Q: The target is a DUF1876 domain-containing protein: MPPAQATTRPRWHNLCMEHDGQLELYTAVAGQLKEAHARVRALQVPEGVRMALTRKLLVITAVAKHDLADAARRLEGFTTDLDEGRMPAEER

The starting antibody Fv, numbered sequentially along each chain, is: VH: QVQLVQSGAEVKKPGSSVKVSCKASGYTFKYYSIHWVRQAPGQGLEWMGEINILIGFADYNQRFKGRVTITADESTSTAYMELSSLRSEDTAVYYCARDIIPGITPGDIWGQGTLVTVSS VL: DIVMTQTPLSLSVTPGQPASISCRSSQSVVSSFGNNILHWYLQKPGQSPQLLIYEASNRVSGVPDRFSGSGSGTDFTLKISRVEAEDVGVYYCMQELLPPSTFGQGTKLEIK

The two are predicted to dock like this:
Amino acid sequence: MPPAQATTRPRWHNLCMEHDGQLELYTAVAGQLKEAHARVRALQVPEGVRMALTRKLLVITAVAKHDLADAARRLEGFTTDLDEGRMPAEER
Amino acid sequence: QVQLVQSGAEVKKPGSSVKVSCKASGYTFKYYSIHWVRQAPGQGLEWMGEINILIGFADYNQRFKGRVTITADESTSTAYMELSSLRSEDTAVYYCARDIIPGITPGDIWGQGTLVTVSS
Amino acid sequence: DIVMTQTPLSLSVTPGQPASISCRSSQSVVSSFGNNILHWYLQKPGQSPQLLIYEASNRVSGVPDRFSGSGSGTDFTLKISRVEAEDVGVYYCMQELLPPSTFGQGTKLEIK
């Protein structure tokens, strides 16, 4: 389920300090990323596939720093792909 | 007051390891990533990696080929960077910095730097 | 890796005169939300880097308004309208869109 609507706010006109709603949303996405990393570690796949999956999660983590809505969408797609057995090409 | 305080300067021999600490205070440590950036004498800035503490995962610049390990201890609000198999070209000032997360972190915070000298 | 290229690598400026530093990325640093994930840092002699401009054009609180950032996509510029002695140091652009985060080579600003 995607995070609440905080990811569509104009980012900085009203905020010069931590905002509890944004922090809660970020924390939820980070928790899902933590679980996704654990799941990838436990997969029975070639190491090149594991590396590719991990890189996708690292990109999602970078996106979350400036676009929580996009990160949440990417993570949902990532999770769905794993659930359905769709794997990326191996990385060396 | 928000700050990052790093461990003191070190002199190391080639082939050894160094572990630099970065203690955070004045904010909730686990909510923010810590980056490590180094600067060789007279040279530019080089990103080494980061740890996202909430996620519990570190990402590394592949240029270091697995010689870098970045960890964090939430109970002490301290991040660590360990660089192994030291070479003379690893002589540098090593900085930790709290990541900028727009909407969450209003500005950056850097540690004071830790000089690591690698010599015979 | 996204390569960041700064020009010039060195500037010598008479106090009160303008300065301009260019930063070019090897690929777009624009997020899916439309923001340029490009930052400018100043490292004064003997100090840690400090953030001046984030996301191409936003000044950090406390940074004088003589500093401005502009550009989008792959081409970015930092301008100082009237250089002062305290502006001496090395300026770095940095992208944070995709890991690994990467810095430009730096531009050393000196006073004549």

A: All structures and outcomes here are computed predictions, unconfirmed by experiment.

Q: The first mutant is heavy-chain (HC) E50I+F57W with light-chain (LC) F33L+N35V. HC Glu50 salt-bridges target Lys65, HC Phe57 rests against target His37, Thr54 and Leu58, and LC Phe33 contacts target Asp67. LC Asn35 has no regular partner. Does association become less stable?

A: Yes, predicted association is less stable. The new contacts are uncertain, but losing the salt bridge may contribute.

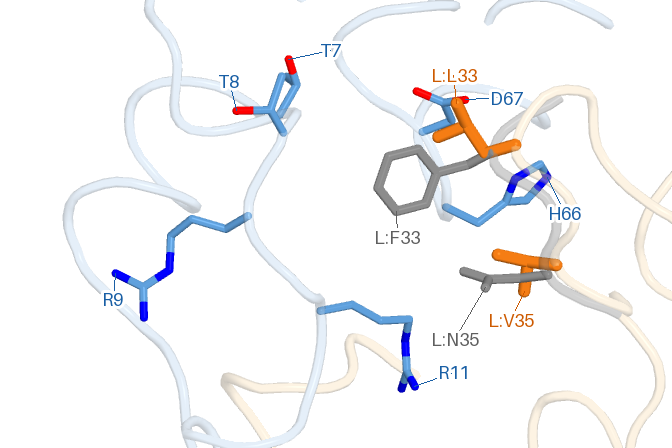
LC F33L+N35V is overlaid on the earlier pose near target His66 and Asp67, with old side chains gray, new ones orange and target residues blue. The close-ups each come from a single predicted structure, whose polar contacts are dashed; the text counts only contacts that most of the models share.

Q: In LC Y54Q+L97N, framework Tyr54 has no lasting contact, and Leu97 grazes target Ala62 and His66. Is this favourable or unfavourable?

A: Strongly unfavourable, as modelled. No reliable pose emerges, and those sparse contacts don't explain the loss.

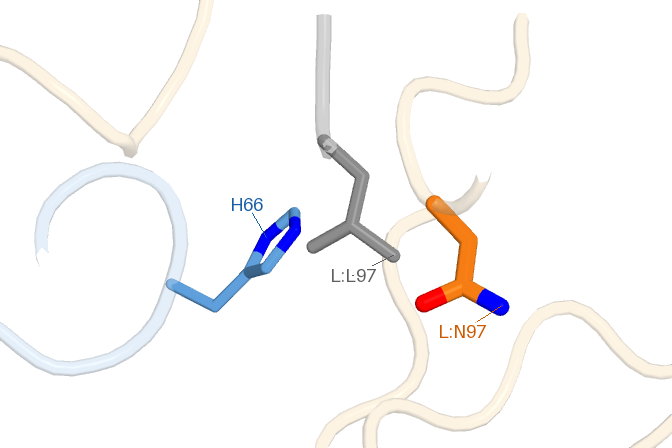
LC L97N is shown with target His66.

Q: LC F33R+I37T replaces Phe33, which touches target Asp67 and forms a backbone hydrogen bond with it, and Ile37, which meets target His66. Does it damage the interface?

A: No, predicted binding benefits greatly, and this becomes the working design. The pose shifts: both new residues contact target His66, LC Arg33 also meets target Asp67, and HC Ile101 leaves target Tyr26. Positive charge may suit this acidic patch, though neither mutation is isolated.

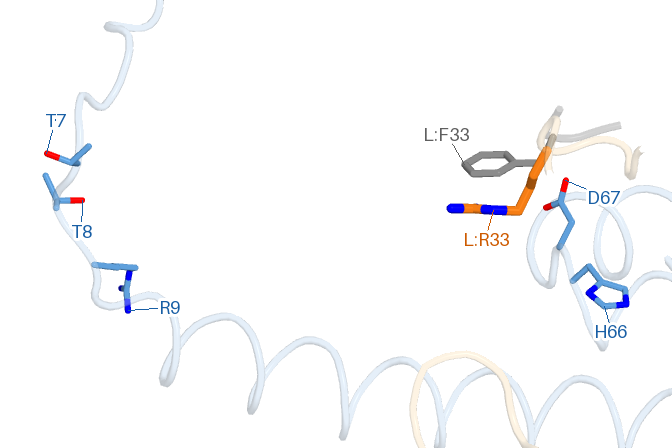
LC F33R is shown near target His66 and Asp67.

Q: Take HC N52D+F57L with LC S32T+E96Y. HC Asn52 hydrogen-bonds target Tyr26, and HC Phe57 covers target His37 and Leu58. LC Ser32 hydrogen-bonds target Asp67 and Asp70, and LC Glu96 touches target His66. Does binding rise?

A: No, predicted binding falls sharply. HC Asp52 keeps its hydrogen bond, but the other three replacements only skim the target in a shifted pose, which probably contributes.

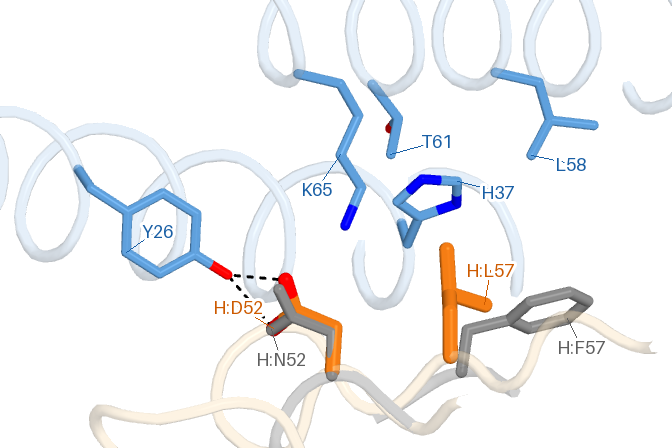
HC N52D+F57L is shown near target Tyr26, His37 and Leu58, with the old binder overlaid.

Q: Rate HC N52Q with LC S32T, replacing just those hydrogen-bond partners of target Tyr26, Asp67 and Asp70.

A: Very harmful, the prediction says. Those bonds survive, and HC Gln52 adds one to the backbone of target Thr61. However, HC Ile55 loses target Thr61 and HC Phe57 loses target Thr54. The larger side chains may displace their neighbours.

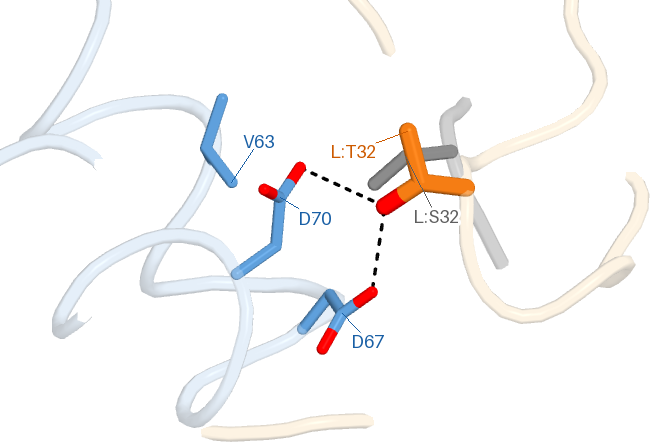
LC S32T is shown with target Asp67 and Asp70.

Q: Next is HC I55L+D59L with LC S32T+T37V. HC Ile55 nestles against target Ala30, Leu33 and Thr61, and HC Asp59 against target Leu58. LC Ser32 bonds both target aspartates, and LC Thr37 meets target His66. Is association less stable?

A: Yes, it is computed to be much less stable, and the binder cannot be placed reliably. LC S32T recurs in three large losses, making it suspect, but never appears alone.

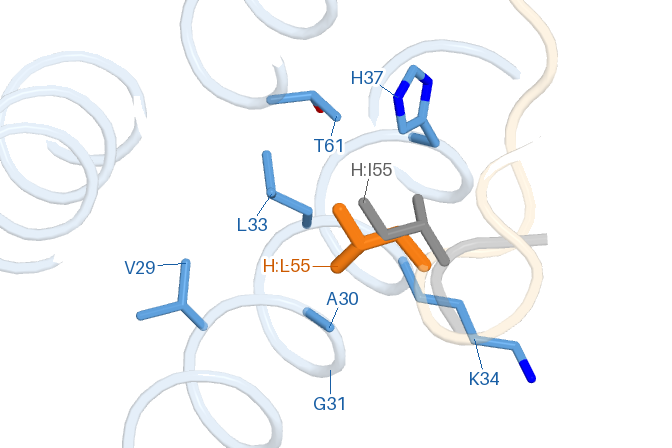
HC I55L is overlaid on the earlier pose near target Ala30, Leu33 and Thr61.

Q: HC I100K changes a residue without a regular target partner, while LC T37I restores isoleucine where threonine touches target His66. Is the pair favourable or unfavourable?

A: Favourable in the prediction, so both enter the working design. The pose shifts, LC Ile37 keeps the histidine contact, and HC Lys100 stays unengaged. Isoleucine may cover the ring better, but the contacts don't explain the gain.

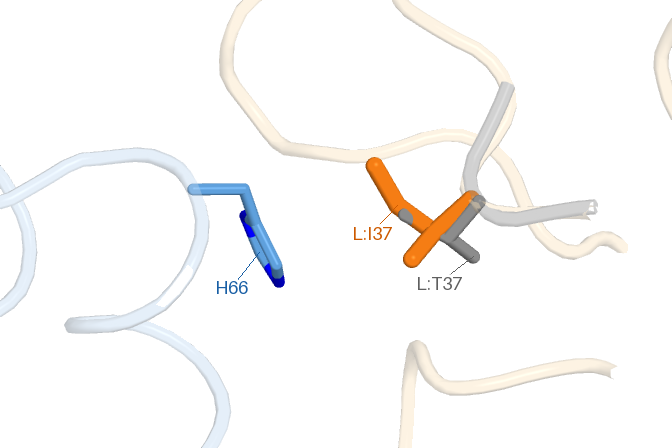
LC T37I is shown beside target His66.

Q: Consider HC L54T with LC S31D+R33E+I37L. HC Leu54 lies against target Tyr26 and Ala30, LC Arg33 against target Asp67, and LC Ile37 against target His66, which LC Ser31 brushes. Does this damage the interface?

A: Yes, predicted binding suffers badly. These contacts persist in a shifted pose, but LC Glu33 puts negative charge beside target Asp67. Repulsion may outweigh a new salt bridge between LC Glu55 and target Arg11.

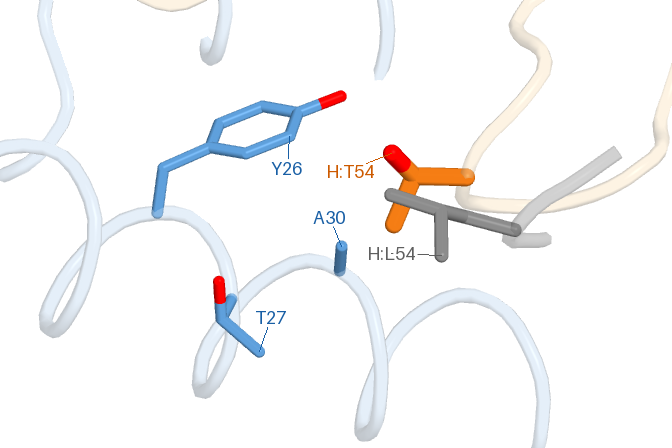
HC L54T is shown with target Tyr26, Thr27 and Ala30.

Q: HC F57L with LC S31R replaces the ring on target His37, Thr54 and Leu58, and the serine brushing target His66. Does binding rise?

A: No, modelled binding falls. HC Leu57 trades target Thr54 for target Leu57. LC Arg31 reaches target Asp67, but LC Ser32 loses its hydrogen bond to target Asp70, possibly a poor exchange.

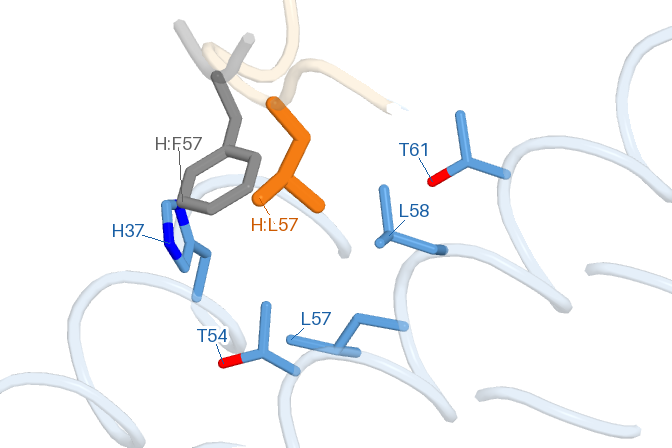
HC F57L is shown among target His37, Thr54, Leu57 and Leu58.

Q: Rate HC L54I+F57V+I104G+D108G. HC Leu54 contacts target Tyr26 and Ala30, HC Phe57 the target His37 patch, and HC Ile104 target Gln22 and Leu23. HC Asp108 has no consistent partner.

A: Neutral, by prediction, so the working design stays. HC Ile54 adds target Thr27, HC Val57 keeps only target His37, and neither glycine engages. With LC Pro99 reaching target Ala62, gains may offset losses.

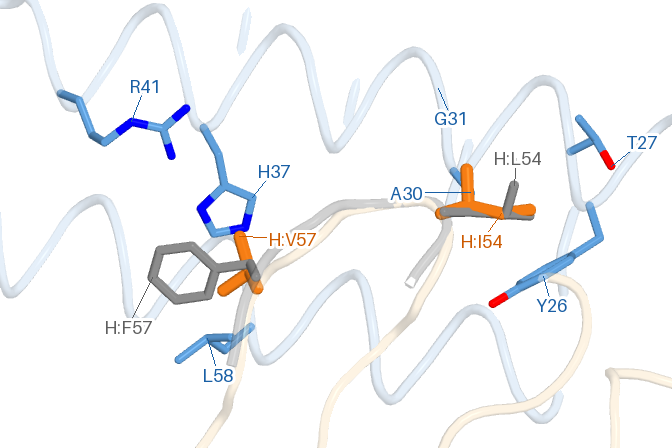
HC L54I+F57V is shown near target Tyr26, Thr27, Ala30 and His37.

Q: LC S32R+E96Y replaces the serine bonding target Asp67 and Asp70, and a glutamate currently without a partner. Does association become less stable?

A: Yes, computed stability drops. LC Tyr96 meets target Lys65, while LC Arg32 salt-bridges target Asp70 but approaches target Arg73. That repulsion and the lost serine bonds may cancel any benefit.

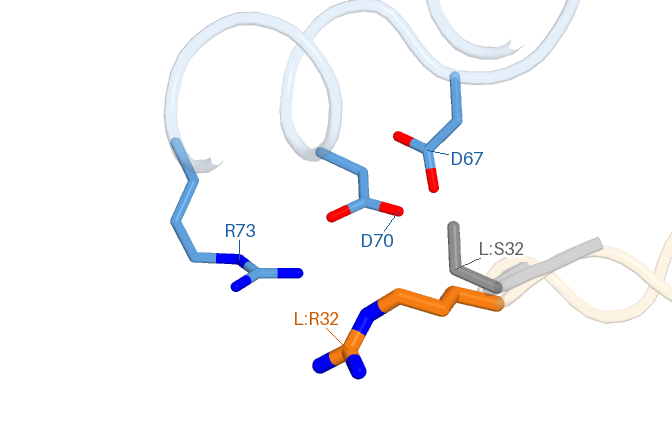
LC S32R is shown with target Asp67, Asp70 and Arg73.

Q: Now take HC Y31F+E50R+I55T with LC L97F. HC Tyr31 touches target Leu23, HC Glu50 pairs with target Lys65, and HC Ile55 contacts target Ala30, Leu33 and Thr61. LC Leu97 skims target Ala62 and His66. Favourable or unfavourable?

A: Strongly unfavourable in the prediction, with no trustworthy pose. Reversing the charge facing target Lys65 and making a hydrophobic contact more polar are plausible causes.

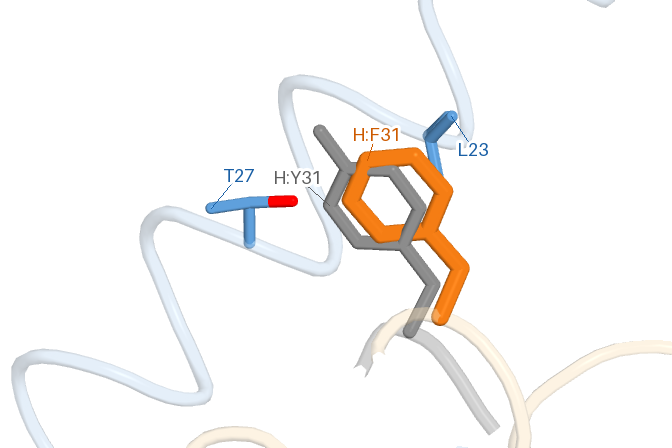
HC Y31F is overlaid on the earlier pose near target Leu23 and Thr27.

Q: What about HC F57V+G103F+I104G with LC S101Y? HC Phe57 covers target His37, Thr54 and Leu58, the HC Gly103 backbone hydrogen-bonds target His19, and HC Ile104 touches target Gln22 and Leu23. LC Ser101 is unengaged. Is the interface damaged?

A: No, binding is expected to benefit, and this becomes the working design. HC Phe103 lies against target Gln22 and Leu68, HC Val57 retains target His37 and Leu58, and LC Tyr101 grazes target Ala62 and Lys65. In the shifted pose, HC His35 hydrogen-bonds target Lys65 and HC Asp59 salt-bridges target Arg55. The new HC ring may replace the packing surrendered at HC Gly104, though the credit belongs to the combination.

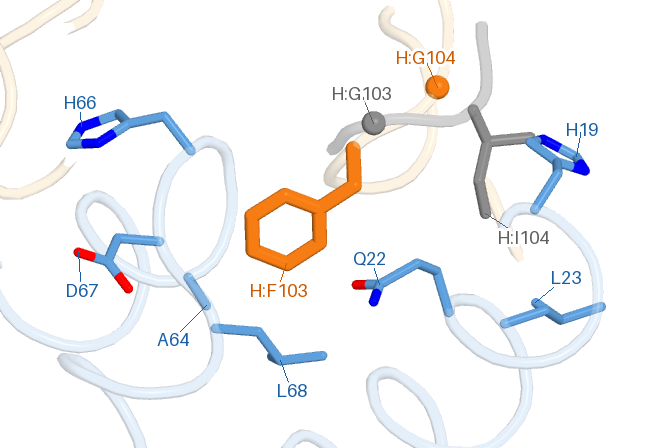
HC G103F+I104G is shown near target His19, Gln22, Leu23 and Leu68.

Q: HC F103L removes that ring from target Gln22 and Leu68, and LC V29L changes a residue with no lasting contact. Does binding rise with both?

A: No, predicted binding stays flat, and neither is kept. HC Leu103 meets target Leu23 and Tyr26 instead, while LC Leu29 remains unengaged. Either hydrophobic side chain seems able to find packing here.

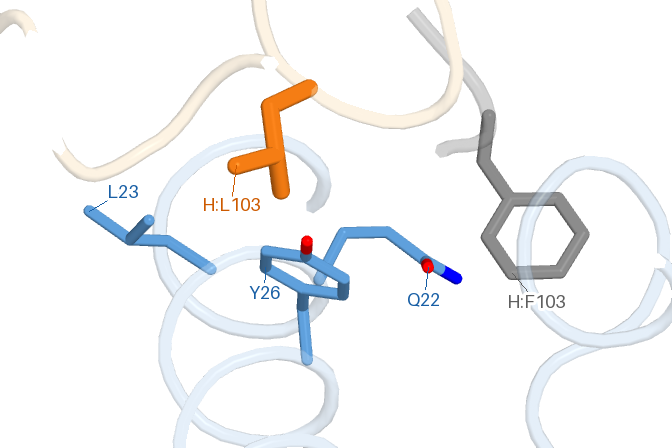
HC F103L is shown near target Gln22, Leu23 and Tyr26, with the old binder overlaid.

Q: Rate HC E50R with LC L97K. HC Glu50 salt-bridges target Lys65, and LC Leu97 now lacks a partner.

A: Harmful, as computed. HC Arg50 only brushes target Leu58, Thr61 and Ala62, and LC Lys97 finds no partner. The salt bridge disappears, as do the links from HC His35 to target Lys65 and HC Asp59 to target Arg55. Charge reversal probably disrupts this network, though it isn't isolated.

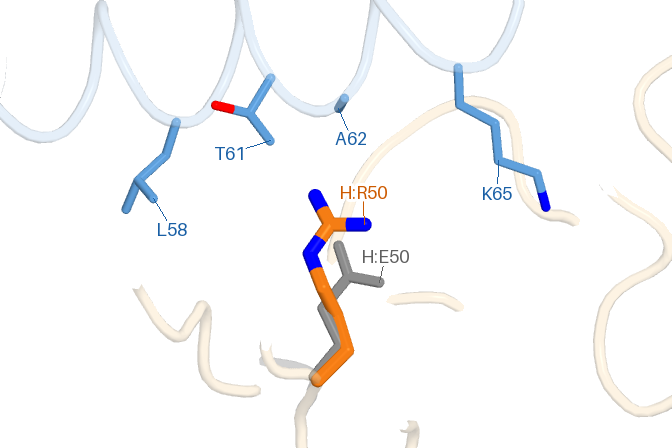
HC E50R is shown with target Leu58, Thr61, Ala62 and Lys65.

Q: Which design ranks best overall?

A: HC F57V+I100K+G103F+I104G with LC F33R+S101Y, predicted to bind far better than the start: VH: QVQLVQSGAEVKKPGSSVKVSCKASGYTFKYYSIHWVRQAPGQGLEWMGEINILIGVADYNQRFKGRVTITADESTSTAYMELSSLRSEDTAVYYCARDKIPFGTPGDIWGQGTLVTVSS VL: DIVMTQTPLSLSVTPGQPASISCRSSQSVVSSRGNNILHWYLQKPGQSPQLLIYEASNRVSGVPDRFSGSGSGTDFTLKISRVEAEDVGVYYCMQELLPPYTFGQGTKLEIK

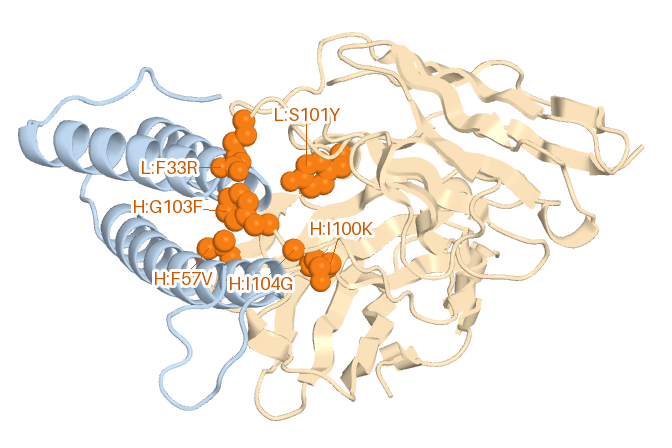
The final complex shows the target in pale blue and the binder in pale orange, with side chains differing from the start as orange spheres.

Q: What does this target want from a binder?

A: The predictions favour acidic partners around target Lys65: HC Glu50, HC Asp99 and LC Glu96, supported by HC His35. They favour hydrophobic cover along the target helices from HC Tyr31, Leu54, Ile55 and Val57, with phenylalanine or leucine at HC 103. Compact hydrogen-bonders suit HC 52 and LC 32, where asparagine meets target Tyr26 and serine meets target Asp67 and Asp70. Nearby, LC Arg33 and Ile37 cover target Asp67 and His66.

They disfavour losing the acid at HC 50, enlarging LC Ser32, placing negative charge beside target Asp67, and replacing HC Asn52, HC Ile55 or LC Leu97. These mutations all come in combinations, so each preference remains an inference.